Interviewer: The target is a bacterial two-component system response regulator.

Target sequence: MSSSEDSLRALVVDDSGATRLRIKSILEKCGFGIIWDSMTGIESVAKCKALNPQLIVINVPDMMGIEVIKRMLSRDNTVKMLIIGRPGQESYIGEAILIGAIDYFLEPFKDEDVAEMVWRIFQ

Starting minibinder: MRLSADEVERIYTILLAIHDRLVEAGVSANSDDPYAVAAYIAVSRAILELVDEYPDEIAEWMRERA

Designer: All structures and binding outcomes here are computed predictions, and none comes from an assay.

Interviewer: The first step changes the binder's serine 44 to methionine, in helix 2. What happens?

Designer: The modelled interface deteriorates. Ser44 rests against the target's Ile42, and methionine keeps that contact while also reaching target Met64. But in the binder's helix 1, Tyr12 loses target Ala46 and Val23 loses target Thr40. The longer side chain may gain its own packing by displacing that helix. Serine stays.

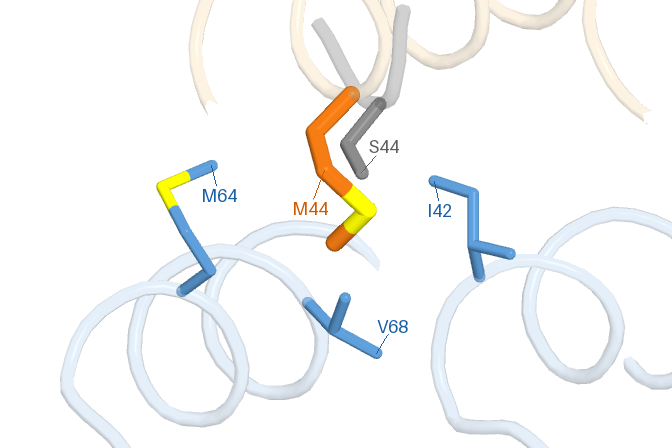
Serine 44 to methionine near target Ile42, Met64 and Val68, with the old side chain gray, the new one orange and target residues blue. The close-ups each come from a single predicted structure, whose polar contacts are dashed; the text goes by what most predictions agree on, which may be fewer bonds.

Interviewer: What about leucine 16 to tyrosine with aspartate 52 to tryptophan?

Designer: Computed binding goes down sharply, and the model cannot place the binder reliably. In the starting design, Leu16 lies against the target's Glu43, and Asp52 forms a salt bridge with the target's Arg71. Tryptophan cannot supply that negative charge, and both new rings need more room. Either replacement could be responsible, and neither is kept.

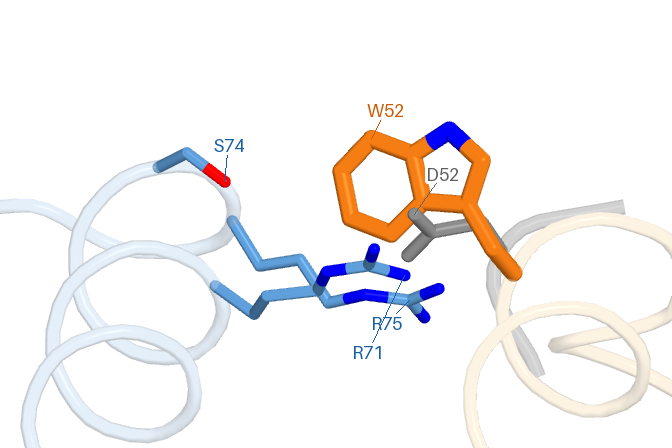
Aspartate 52 to tryptophan, with target Arg71, Ser74 and Arg75.

Interviewer: And leucine 48 to histidine with methionine 62 to valine?

Designer: This variant is far less likely to bind, by the model, and it too has no dependable pose. Binder Leu48 nestles among target Ile42, Val45, Glu67 and Arg71, while binder Met62, in helix 3, covers target Ala46, Lys47 and Ala50. Histidine brings polarity to a partly greasy site and valine has less reach, so both patches may suffer. The starting design remains the best so far.

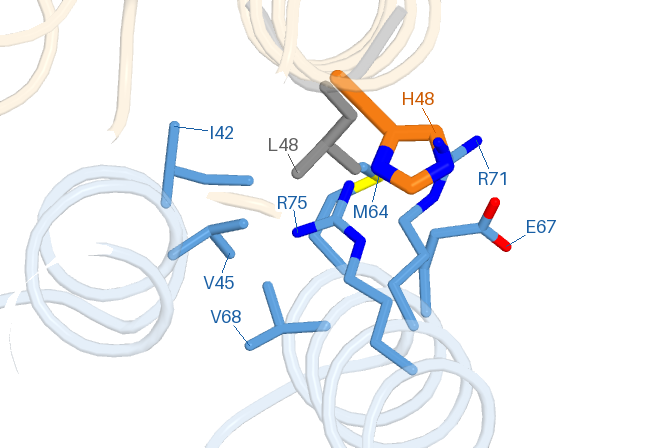
Leucine 48 to histidine, laid onto the earlier design's pose, with target Ile42, Val45, Met64, Glu67, Val68, Arg71 and Arg75.

Interviewer: How does aspartate 56 to tyrosine fare?

Designer: Predicted affinity is essentially unchanged. Neither side chain makes a lasting contact with the target from this spot in helix 3. The neighboring binder Pro55 comes to touch target Lys49, with no evident benefit, and the replacement is not carried forward.

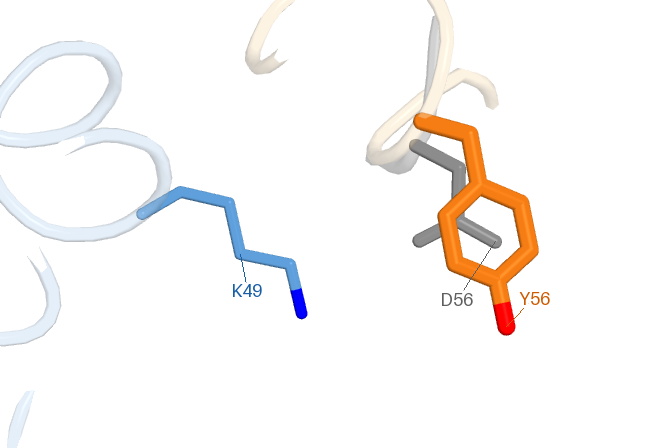
Aspartate 56 to tyrosine, with target Lys49.

Interviewer: Suppose we change serine 28 to asparagine and tyrosine 40 to phenylalanine?

Designer: The result is about level by the score. Binder position 28, in a loop, only grazes target Asp62 with either residue. In helix 2, phenylalanine lies against target Met64 just as tyrosine does, which suggests that the ring matters more than the hydroxyl in this design. We stay with the starting sequence.

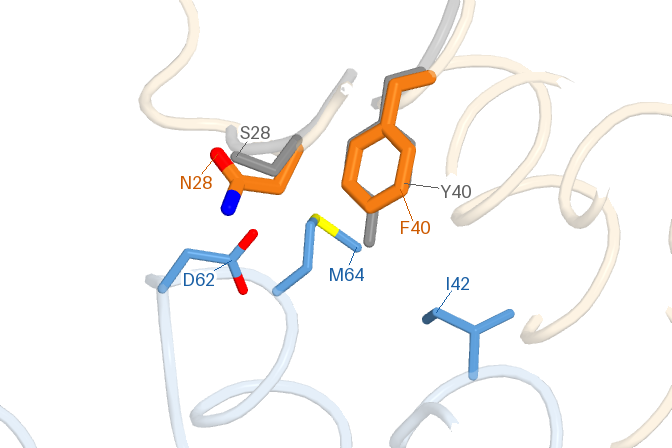
Tyrosine 40 to phenylalanine and serine 28 to asparagine, with target Ile42, Asp62 and Met64.

Interviewer: What does methionine 62 to tryptophan do?

Designer: Predicted affinity increases. Tryptophan retains methionine's contacts with target Ala46 and Lys47 and trades Ala50 for Glu43. Its broad ring plausibly suits a surface made of a small alanine and the carbon stems of charged side chains. Binder Asp56 also gains a salt bridge to target Lys49, and binder Asp52 packs against target Arg71. The binder gives up Glu49's salt bridge to that arginine and Tyr12's packing on target Ala46. This becomes the best design so far.

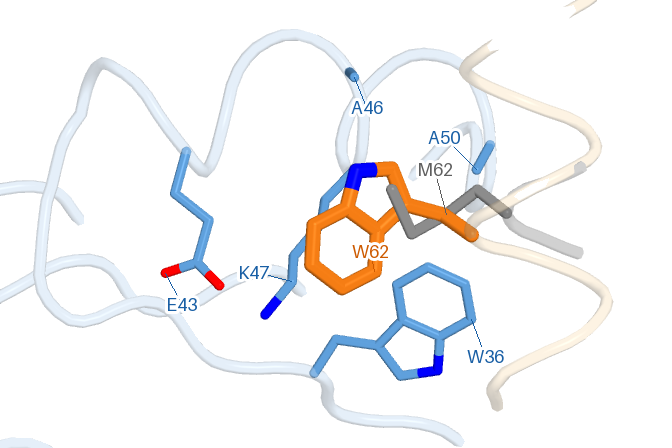
Methionine 62 to tryptophan, with target Trp36, Glu43, Ala46, Lys47 and Ala50.

Interviewer: On that design, what follows from tyrosine 40 to lysine with leucine 48 to phenylalanine?

Designer: The modelled interface deteriorates badly. Lysine loses the hold that tyrosine has on target Met64. Phenylalanine gives up target Val45 and spreads toward Met64, Glu67 and Val68. Meanwhile the binder's loop lets go, as Ala29 and Asn30 lose their hydrogen bonds to target Asp62 and Pro61, respectively. A missing ring at 40 or extra bulk at 48 could each unseat it, so both replacements are dropped.

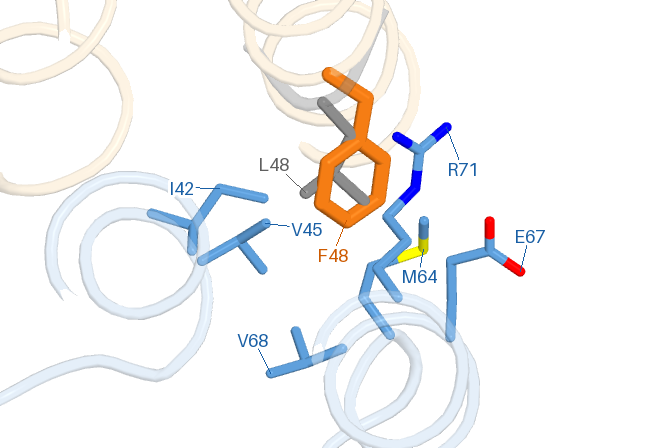
Leucine 48 to phenylalanine, with target Ile42, Val45, Met64, Glu67, Val68 and Arg71.

Interviewer: Take aspartate 20 to serine together with alanine 42 to glycine. What is the result?

Designer: Computed binding goes up. Neither original residue has a stable contact with the target; afterward, Ser20 just brushes target Met39 and Gly42 still makes none. The gains lie elsewhere, in hydrogen bonds from binder Asn30 to target Tyr92 and from binder Tyr40 to target Asp62, although binder Asp52 loses its packing against target Arg71. Smaller residues may let the binder settle differently, but the contacts don't show which replacement helps. Both join the best design so far.

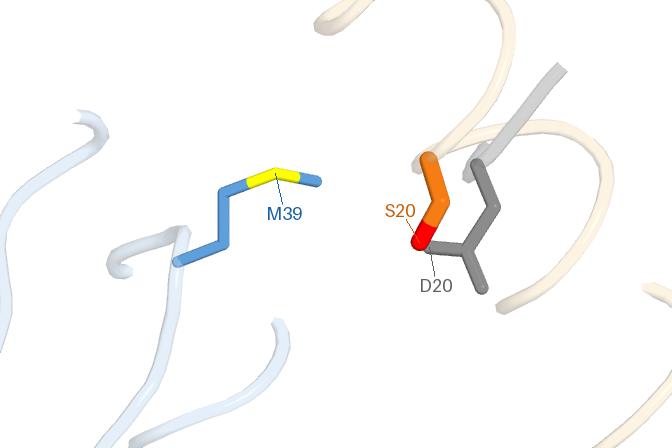
Aspartate 20 to serine, with target Met39.

Interviewer: How about alanine 59 to methionine and arginine 63 to phenylalanine, both in helix 3?

Designer: That pair is inferior by the score. Methionine touches the same target residues as alanine, Lys49 and Ala50. Phenylalanine still rests on Ala50 but cannot make arginine's hydrogen bond to its backbone. Binder Val51 picks up target Lys49, while binder Pro55 and Asp56 lose it and binder Ile58 leaves target Ala46. The missing hydrogen bond is a plausible cost, though it is not tested alone. Neither replacement stays.

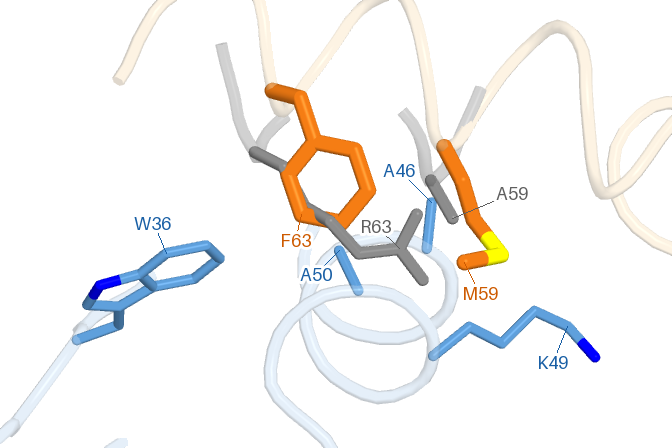
Alanine 59 to methionine and arginine 63 to phenylalanine, with target Trp36, Ala46, Lys49 and Ala50.

Interviewer: And tyrosine 12 to aspartate with alanine 59 to valine?

Designer: Predicted affinity decreases steeply, and no trustworthy pose emerges. Beforehand, binder Tyr12 only skims target Glu43 and Ala46, and binder Ala59 sits against target Lys49 and Ala50. Aspartate could be repelled by Glu43, or losing the ring could weaken the binder's own fold. This step alone cannot clear valine either, and the pair is discarded.

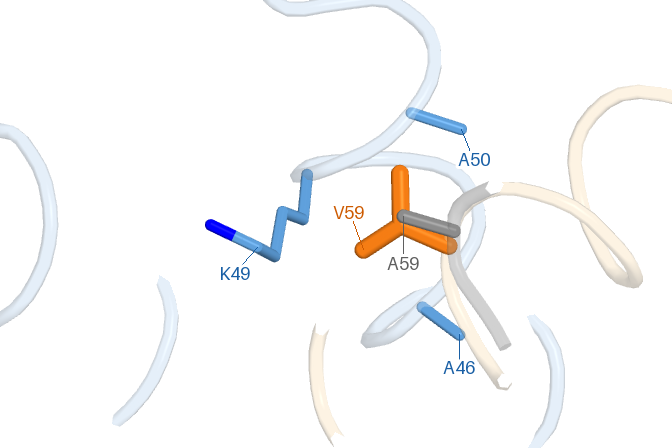
Alanine 59 to valine, laid onto the earlier design's pose, with target Ala46, Lys49 and Ala50.

Interviewer: What comes of histidine 19 to threonine, in helix 1?

Designer: The design is less likely to bind, by the model. His19 lies against target Thr40 and Ile42, whereas threonine keeps no regular contact, probably because it is too short to span the gap. The hydrogen bond from binder Tyr40 to target Asp62 also disappears. Histidine is retained.

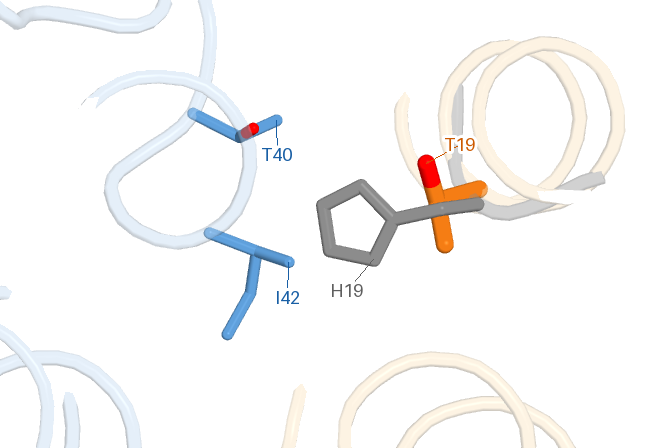
Histidine 19 to threonine, with target Thr40 and Ile42.

Interviewer: What if we change serine 20 to alanine and leucine 48 to isoleucine?

Designer: Computed binding goes down. Alanine loses serine's faint touch on target Met39, while isoleucine meets the same target residues as leucine: Ile42, Val45 and Arg71. Binder Trp62 gains target Trp36, and binder Ile58 loses target Ala46. These small shifts don't clearly explain the decline, though isoleucine's different branching may fit less well. The best design so far is unchanged.

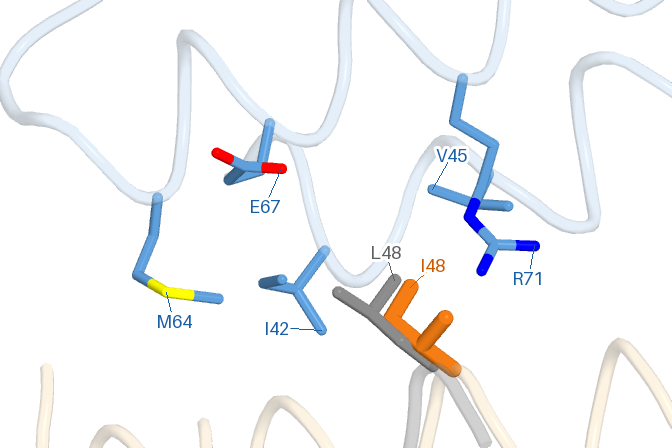
Leucine 48 to isoleucine, with target Ile42, Val45, Met64, Glu67 and Arg71.

Interviewer: How does glutamate 24 to arginine do alongside alanine 59 to valine?

Designer: The modelled interface improves. Arginine, in helix 1, rests on target Met39 as glutamate does, and valine keeps alanine's contacts with target Lys49 and Ala50. Binder Ser28 and Tyr40 now pack against target Asp62, and binder Val51 against target Lys49. Binder Pro55 and Asp56 release that lysine, and binder Ile58 leaves target Ala46. A positive charge may suit the region near Asp62, but neither replacement can take sole credit. Since valine is tolerated here, aspartate at 12 looks the likelier cause of the earlier collapse. Both replacements enter the best design so far.

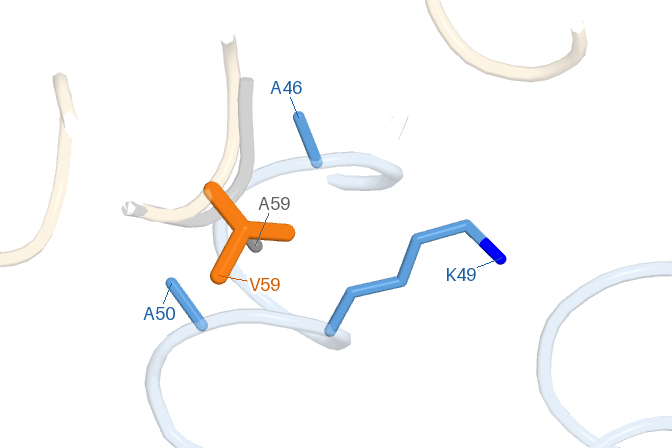
Alanine 59 to valine, with target Ala46, Lys49 and Ala50.

Interviewer: What about leucine 48 to tyrosine on its own?

Designer: Predicted affinity decreases greatly. Tyrosine keeps target Ile42 and Arg71 but, like phenylalanine, leaves Val45 and reaches Met64 and Glu67. In helix 1, binder Leu16 loses target Glu43, and binder His19 loses both its hydrogen bond and its packing with target Thr40. The ring seems to fit leucine's niche poorly and shift the binder, so leucine stays.

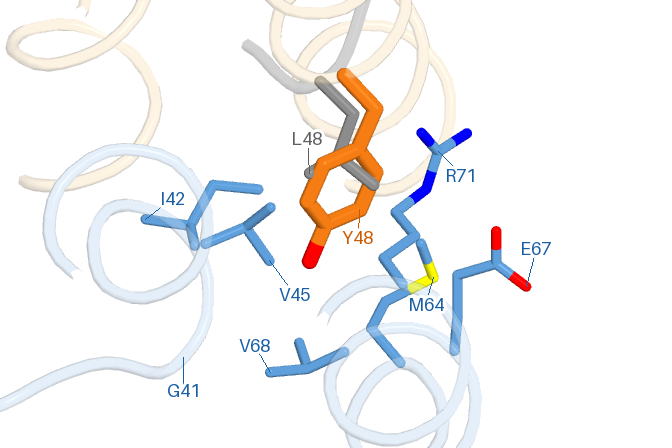
Leucine 48 to tyrosine, with target Gly41, Ile42, Val45, Met64, Glu67, Val68 and Arg71.

Interviewer: And tyrosine 12 to phenylalanine with valine 51 to isoleucine?

Designer: The variant is far inferior by the score. Phenylalanine still grazes target Ala46 but no longer Glu43. Isoleucine, in helix 2, keeps target Lys49 and swaps Ala46 for Val45. Farther away, binder His19 loses its hydrogen bond to target Thr40, binder Val23 leaves target Met39, and binder Ser28 leaves target Asp62. Either subtle change might tilt the binder, and neither is adopted.

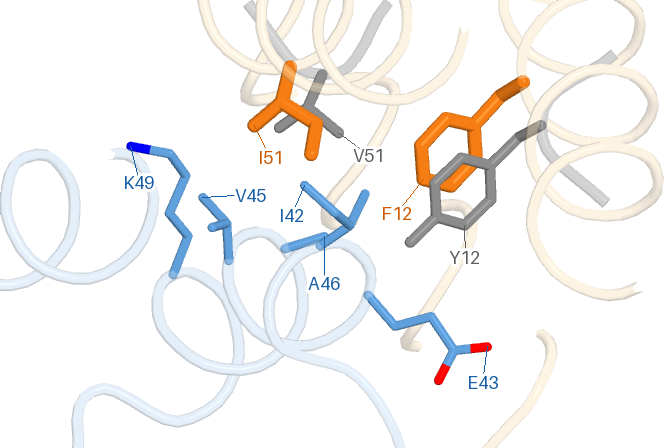
Valine 51 to isoleucine and tyrosine 12 to phenylalanine, with target Ile42, Glu43, Val45, Ala46 and Lys49.

Interviewer: What happens with arginine 24 to glutamate and serine 28 to glycine?

Designer: Computed binding goes down. The restored glutamate no longer holds target Met39, glycine has only a slight touch where serine packs against target Asp62, and binder Tyr40 stops packing on that aspartate too. The negative charge or a more flexible loop could be to blame. Arg24 and Ser28 remain.

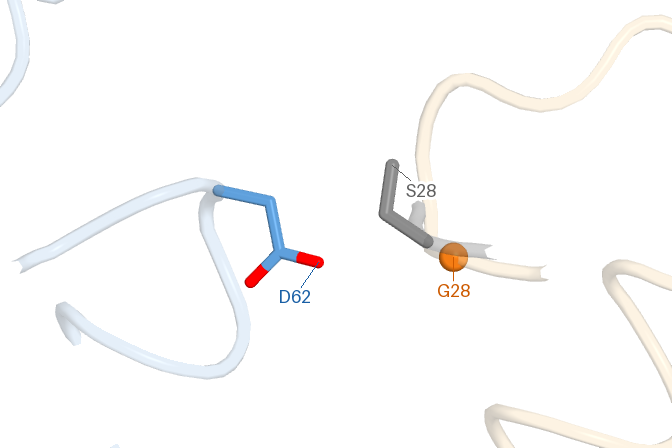
Serine 28 to glycine, with target Asp62.

Interviewer: Which design is best overall?

Designer: The one that adds Ser20, Arg24, Gly42, Val59 and Trp62 to the starting binder. It is far superior to the start by the score, with a confidently predicted interface.

Its sequence is: MRLSADEVERIYTILLAIHSRLVRAGVSANSDDPYAVAAYIGVSRAILELVDEYPDEIVEWWRERA

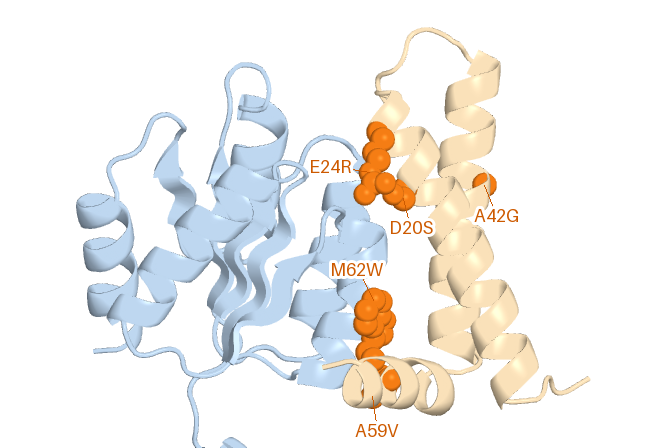
The final complex, with the target pale blue, the binder pale orange and the side chains that differ from the start as orange spheres.

Interviewer: So what does this target want from a binder?

Designer: The predictions favor closely fitted packing around the target's Ile42. From the binder, that means leucine at 48, a small serine at 44, and histidine at 19, which also hydrogen bonds to target Thr40. They favor tryptophan at binder position 62 over target Glu43, Ala46 and Lys47, with valines at 51 and 59 beside target Lys49. Binder position 40 appears to need an aromatic ring against target Met64.

Polar contacts in the favored design ring this core. The binder's Ala29 and Asn30 hydrogen bond to the target's Pro61, Asp62 and Tyr92, its Asp52 pairs with target Arg71, and its Arg63 bonds to the backbone of target Ala50.

The clearest things to avoid, by the model, are tyrosine at binder position 48, methionine at 44 and threonine at 19. Paired replacements also warn, less directly, against other substitutes for Leu48, aspartate at 12, lysine at 40, and removing Asp52 or Arg63. A larger side chain can add contacts of its own and still lower predicted affinity when contacts elsewhere give way.